Scientist: The target is an archaeal DUF86 domain-containing protein.

Target sequence: MPVDPALVRARISDVRLSVNELRRLTSRPFSELDVDQRYSMRYNLIALVESLVSLCTHLCMEAYGKTPTSYREAIKCVAERLTLSCVKDLQALVGFRNLLIHRYWTVDDERVYREILDDFKCVEEFLYAVEEAFTR

Starting minibinder: SEEENEEIADIAFDILYEYFNDDDYDEALDFVLYMLKLLKEAGADPEAIESLANFAISEFVGDEEAVSKIREELQ

Computed backbone of the complex, before any changes:
């Protein structure tokens, strides 16, 4: 069953909105971020994960005919079929998003900043793979 | 003490985070059920206990049996 490339491009665009803002926020040293920028960083990390899961859920169902049972399974469903080398890193973002939502006052902003820096490469590789497979 | 109970709860979040990252879901479920009981018996802040339970539930989305067990323990 062919997936609509325009719909996939729109969902990739949603993920890239958050990625681009996070790149801007982390382009400066952590010590230079003010309180509003630190809140924006947390918001955009949560938004990134949510849009990534939405994209993966859509593709898992529409391209592969499977209904994922969790956010981590939605990512695995798509990322493994696209042979992404860093599937575990992508899945760990779900766990980190859940920490931010449920225990936000104990996760310090520097830990958030470093998590974002560590995961940019994997997110970009995944988006490229999805774009190549489903919109070309 | 209240501070000690909060520190124990924070450590529990980190242990659960690692279990889920390692795909150790059965261990994570056993651990959170144990920790909820332990924190309740120690008189920990109900909001901290509920936050820990909700964190685990967010990882078990789509597993109604696990979610039900966690909710029963919370009561």
């Amino acid at each position: 069953m062919p997936v609509d490339p325009a719909l996939v491009r729109a969902r990739i665009s949603d993920v890239r909105l958050s990625v681009n803002e996070l790149r801007r926020l982390t382009s400066r040293p952590f010590s230079e971020l003010d309180v509003d920028q630190r809140y924006s960083m947390r918001y955009n990390l949560i938004a990134l994960v949510e849009s990534l899961v939405s994209l993966c859920t859509h593709l898992c169902m529409e391209a592969y005919g499977k209904t994922p049972t969790s956010y981590r399974e939605a990512i695995k469903c798509v990322a493994e079929r696209l042979t992404l080398s860093c599937v575990k890193d992508l899945q760990a973002l779900v766990g980190f998003r859940n920490l931010l939502i449920h225990r936000y006052w104990t996760v310090d902003d520097e830990r958030v900043y470093r998590e974002i820096l560590d995961d940019f490469k994997c997110v970009e590789e995944f988006l490229y793979a999805v774009e190549e497979a489903f919109t070309r | 003490s209240e501070e000690e109970n909060e520190e124990i709860a924070d450590i529990a979040f980190d242990i659960l985070y690692e279990y889920f990252n390692d795909d150790d879901y059965d261990e994570a479920l056993d651990f959170v059920l144990y920790m909820l009981k332990l924190l309740k018996e120690a008189g920990a802040d109900p909001e901290a206990i509920e936050s820990l339970a909700n964190f685990a539930i967010s990882e078990f989305v789509g597993d109604e049996e696990a979610v039900s067990k966690i909710r029963e323990e919370l009561q």

Colleague: All structures here are modeled, so every effect on binding is a prediction, not a measurement.

Scientist: What does F20→I/G62→M do to the binder?

Colleague: Predicted binding is reduced. I20 settles against target R72, and loop residue M62 reaches target T57 and P68 through Y71. However, the binder's first helix loses contacts, including D14's salt bridge to target R111, which may outweigh the gains.

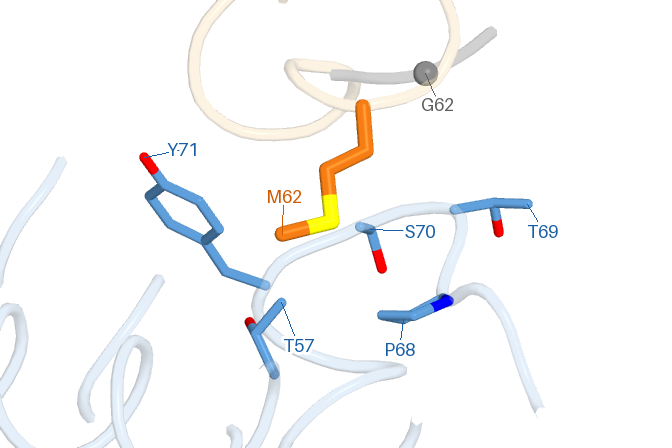
G62→M beside target T57 and P68 through Y71, with the old side chain gray, the new one orange and target residues blue. Each close-up shows one of several predicted models, with close polar atoms joined by dashes; the text counts only contacts that most of the models share.

Scientist: And N21→F/S51→T, again on the starting design?

Colleague: The pair is predicted to be very harmful, leaving no reliable binding pose. N21, in helix 1, hydrogen-bonds to target R72, which a phenylalanine side chain cannot do. That may matter, but the helix 3 substitution near target H102 could contribute too.

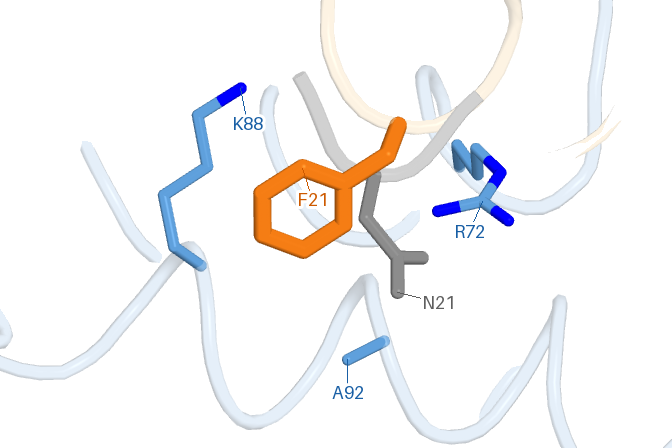
N21→F with target R72, K88 and A92.

Scientist: What about F20→L/E59→S?

Colleague: Predicted binding is greatly reduced, and the binder's placement becomes uncertain. F20 only grazes target R72, whereas E59, in helix 3, forms a salt bridge with it and hydrogen-bonds to target N98. Serine lacks that charge and reach, a plausible cause.

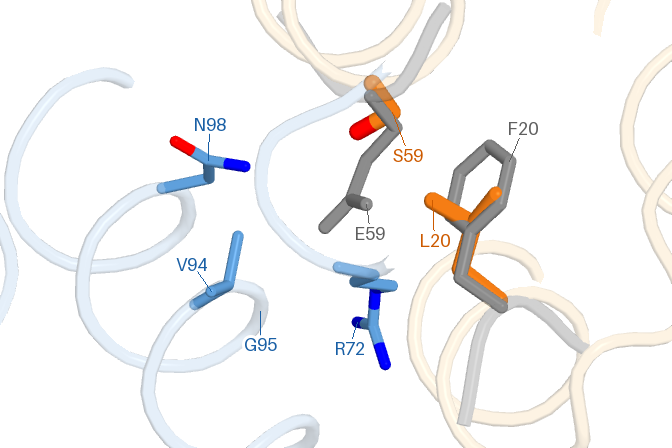
F20→L/E59→S overlaid on the earlier pose, with target R72 and N98.

Scientist: How does E6→D/F20→D fare?

Colleague: It is predicted to be very harmful, with no dependable complex. Both sit in helix 1, where E6 has no stable target contact and F20 very little, so the contacts don't explain this.

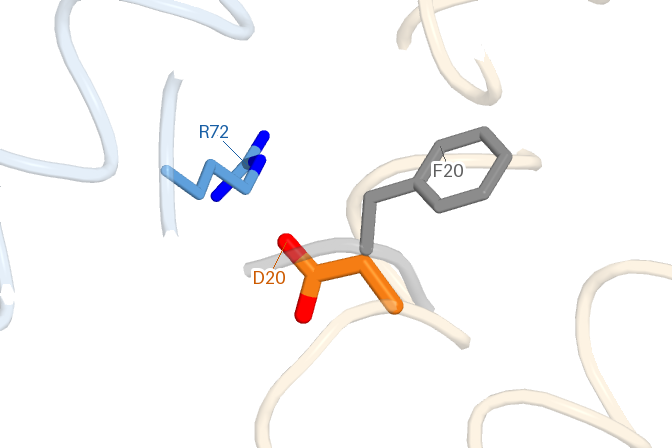
F20→D overlaid on the earlier pose, with target R72.

Scientist: And F20→L/E59→Q?

Colleague: Predicted binding is sharply reduced, again without a settled pose. Glutamine keeps glutamate's size but cannot form the salt bridge to target R72. Charge may be the issue, although both trials replacing E59 also carry L20.

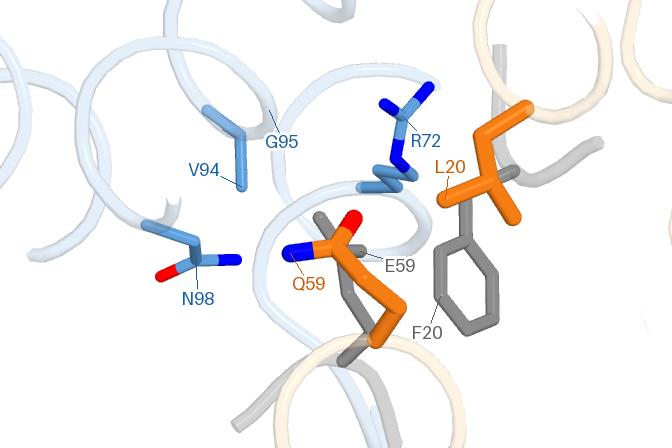
F20→L/E59→Q with target R72 and N98.

Scientist: What happens with E47→D?

Colleague: It is predicted to be helpful and gives the new running best. E47, in helix 3, has no lasting target contact, while the shorter aspartate rests against target Y104. Binder D45 also gains a hydrogen bond to that tyrosine, and binder E6 and A9 meet target W105. Shortening the side chain may let this target loop fit more closely.

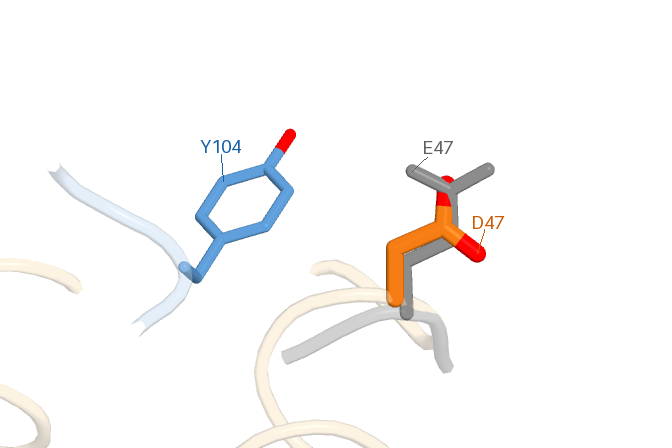
E47→D with target Y104.

Scientist: Keeping D47, what does F13→M do?

Colleague: Predicted binding is improved, so M13 stays. Like phenylalanine, it lies against target L99, H102 and R103 from helix 1. Nearby, binder A9 leaves target W105, but binder E6 meets target Y104 and binder D10 hydrogen-bonds to that residue's backbone. Flexible methionine may help the helix settle while preserving hydrophobic contact.

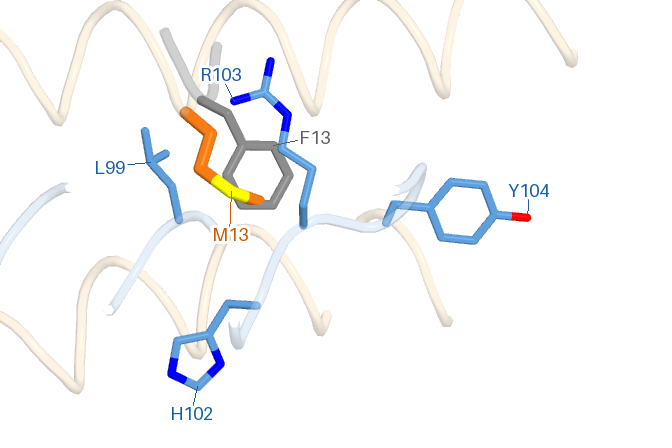
F13→M with target L99, H102, R103 and Y104.

Scientist: And Y17→H, on the same helix?

Colleague: It is predicted to be harmful. Tyrosine covers target G95, F96 and L99, while histidine no longer reaches F96. A smaller, more polar ring probably suits this hydrophobic patch less well.

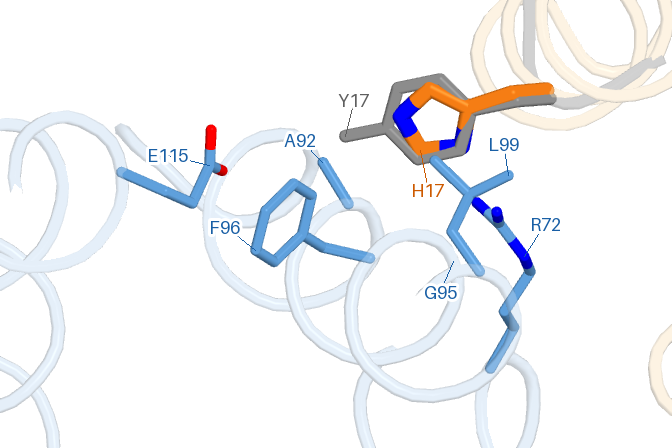
Y17→H with target residues including G95, F96 and L99.

Scientist: What about A48→L/S51→Q in helix 3?

Colleague: Predicted binding is greatly reduced. In the running best, both small residues nestle against target Y104, and S51 hydrogen-bonds to the backbone of target H102. Their replacements make little or no contact, and binder D10 loses its bonds to the target backbone. Crowding seems likely, though either substitution could be responsible.

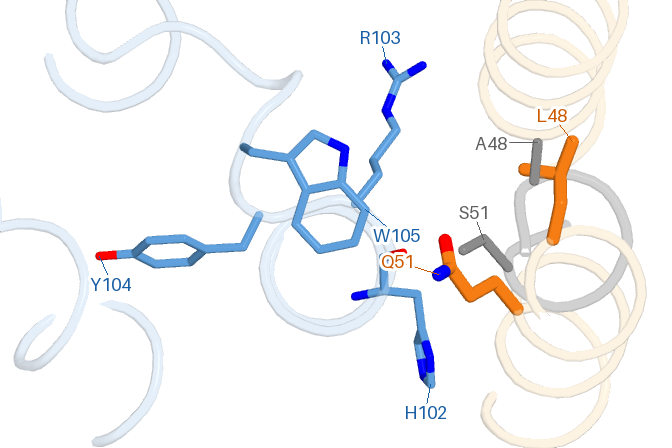
A48→L/S51→Q with target H102 through W105.

Scientist: How does D10→S fare?

Colleague: It is predicted to be very harmful. From helix 1, aspartate forms a salt bridge with target R103 and hydrogen-bonds to the backbone of target Y104 and W105. Serine manages a hydrogen bond to R103 and touches W105, apparently a poor replacement for the carboxylate's network.

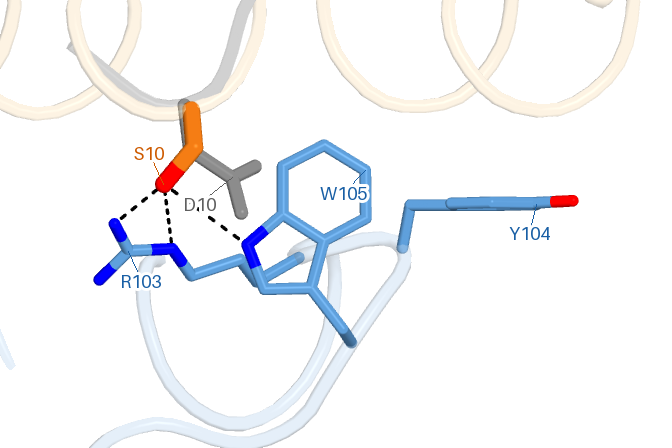
D10→S with target R103, Y104 and W105.

Scientist: And V61→Q/S68→A?

Colleague: Predicted binding is improved, and both join the running best. Loop residue V61 only brushes the target, whereas Q61 lies along target S70 and Y71 and hydrogen-bonds to the latter's backbone. Binder G62 adds a backbone-to-backbone bond with target T69. Binder position 68, in helix 4, has no stable target contact either way, so glutamine is the likelier contributor, though no trial separates them.

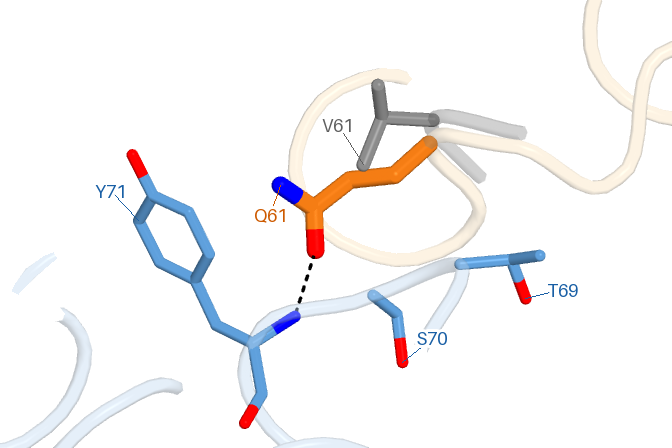
V61→Q with target T69, S70 and Y71.

Scientist: What does D47→Y do?

Colleague: Predicted binding is essentially unchanged, and D47 stays. The tyrosine makes no persistent contact, and binder positions 47 and 51 both stop packing against target Y104. That packing alone may therefore not explain aspartate's earlier benefit.

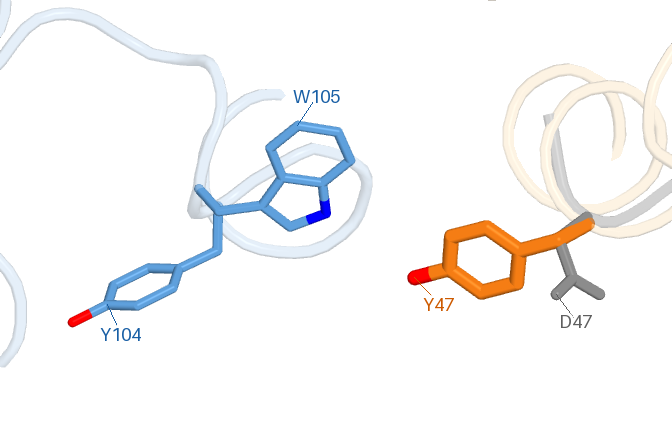
D47→Y with target Y104 and W105.

Scientist: And D10→L?

Colleague: It is predicted to be harmful. Leucine touches target T106, but its nonpolar side chain gives up the salt bridge to target R103 and the bonds to the loop's backbone. Binder E6 also loses target Y104.

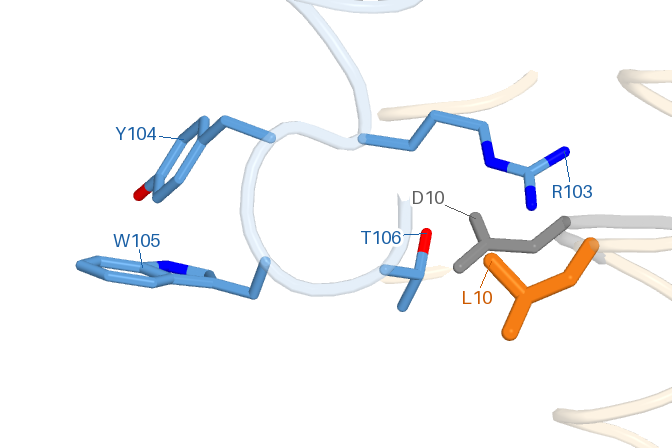
D10→L with target R103 through T106.

Scientist: What about E59→F/F60→R in helix 3?

Colleague: Predicted binding is severely reduced, with no trustworthy pose. The pair removes the acidic partner of target R72 and adds a positive charge where F60 skims target T69. Either could disturb binding beside that arginine.

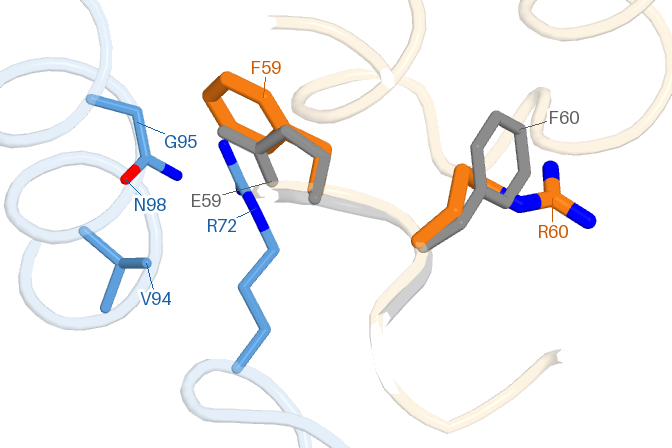
E59→F/F60→R overlaid on the earlier pose, with target R72 and N98.

Scientist: How does F55→W fare?

Colleague: It is predicted to be very harmful. F55, in helix 3, fits against target N98, L99 and H102, while the tryptophan variant finds no convincing placement. The site may be too tight for the larger ring system.

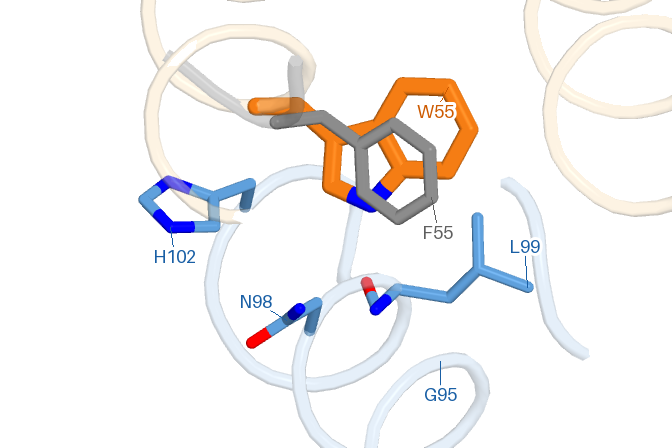
F55→W with target G95, N98, L99 and H102.

Scientist: And D23→E/Y25→Q?

Colleague: Predicted binding is greatly reduced. Loop residue 23 loses its salt bridge to target K88 despite keeping its charge, and position 25, in helix 2, loses a glancing contact with target R72. Binder M13 leaves target L99, and binder S58 switches its hydrogen bond from target N98 to H102. This suggests a shifted interface, attributable to neither substitution alone.

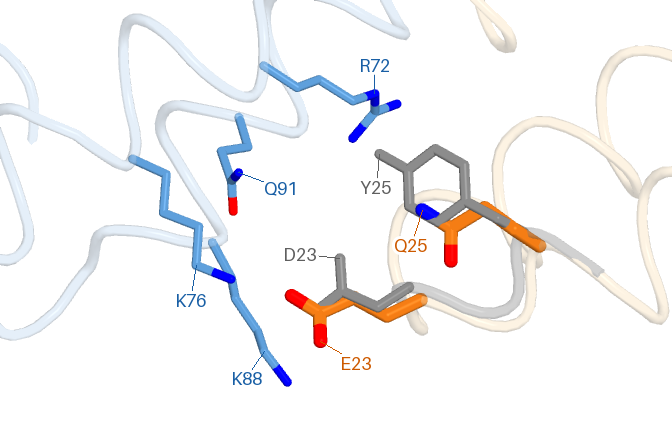
D23→E/Y25→Q with target R72, K88 and Q91.

Scientist: What does D10→Q do?

Colleague: It is predicted to be harmful. Glutamine leans on target W105, as binder A9 and A48 now do, but aspartate's polar network disappears, along with binder D14's salt bridge to target R103. A longer, neutral side chain seems unable to replace the short acid.

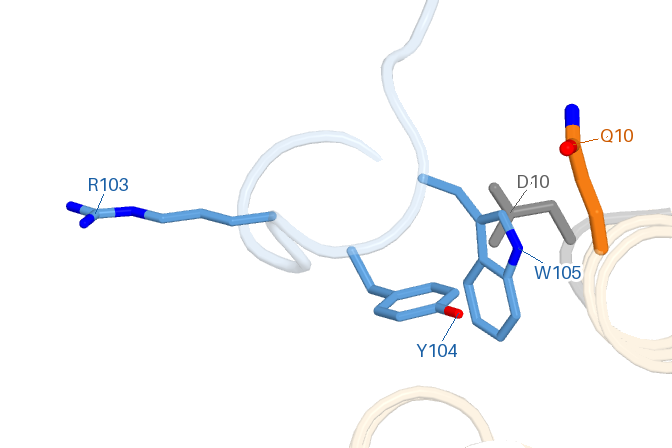
D10→Q with target R103, Y104 and W105.

Scientist: Which design is best overall?

Colleague: The one carrying F13→M/E47→D/V61→Q/S68→A. Its predicted binding is greatly improved over the start, and its interface is modeled with confidence.

Final sequence: SEEENEEIADIAMDILYEYFNDDDYDEALDFVLYMLKLLKEAGADPDAIESLANFAISEFQGDEEAVAKIREELQ

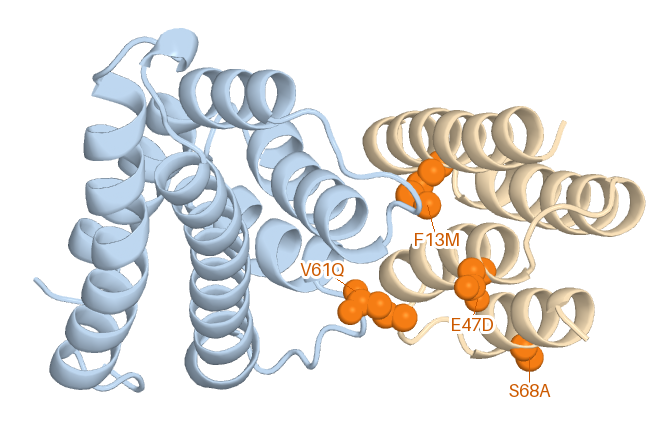
The final complex, with the target pale blue, the binder pale orange and side chains differing from the start as orange spheres.

Scientist: So what does this target want from a binder?

Colleague: The predictions favor a closely fitted hydrophobic center around target L99: flexible methionine at binder position 13, tyrosine over histidine at 17, and phenylalanine over tryptophan at 55. For the target's R103 to W105 loop, they favor aspartate at binder position 10, with binder D45, D47 and the small A48 and S51 around target Y104.

The favored design also pairs binder acids with target bases: D14 with R103 and R111, D23 with K88, and E59 with R72. Binder N21, S58 and Q61 supply hydrogen bonds to target R72, N98 and the Y71 backbone, respectively.

The predictions argue against replacing binder D10 with a neutral residue or enlarging F55. They also discourage adding bulk at 48 and 51 or disturbing F20, N21, D23 and E59, although that evidence comes only from paired substitutions.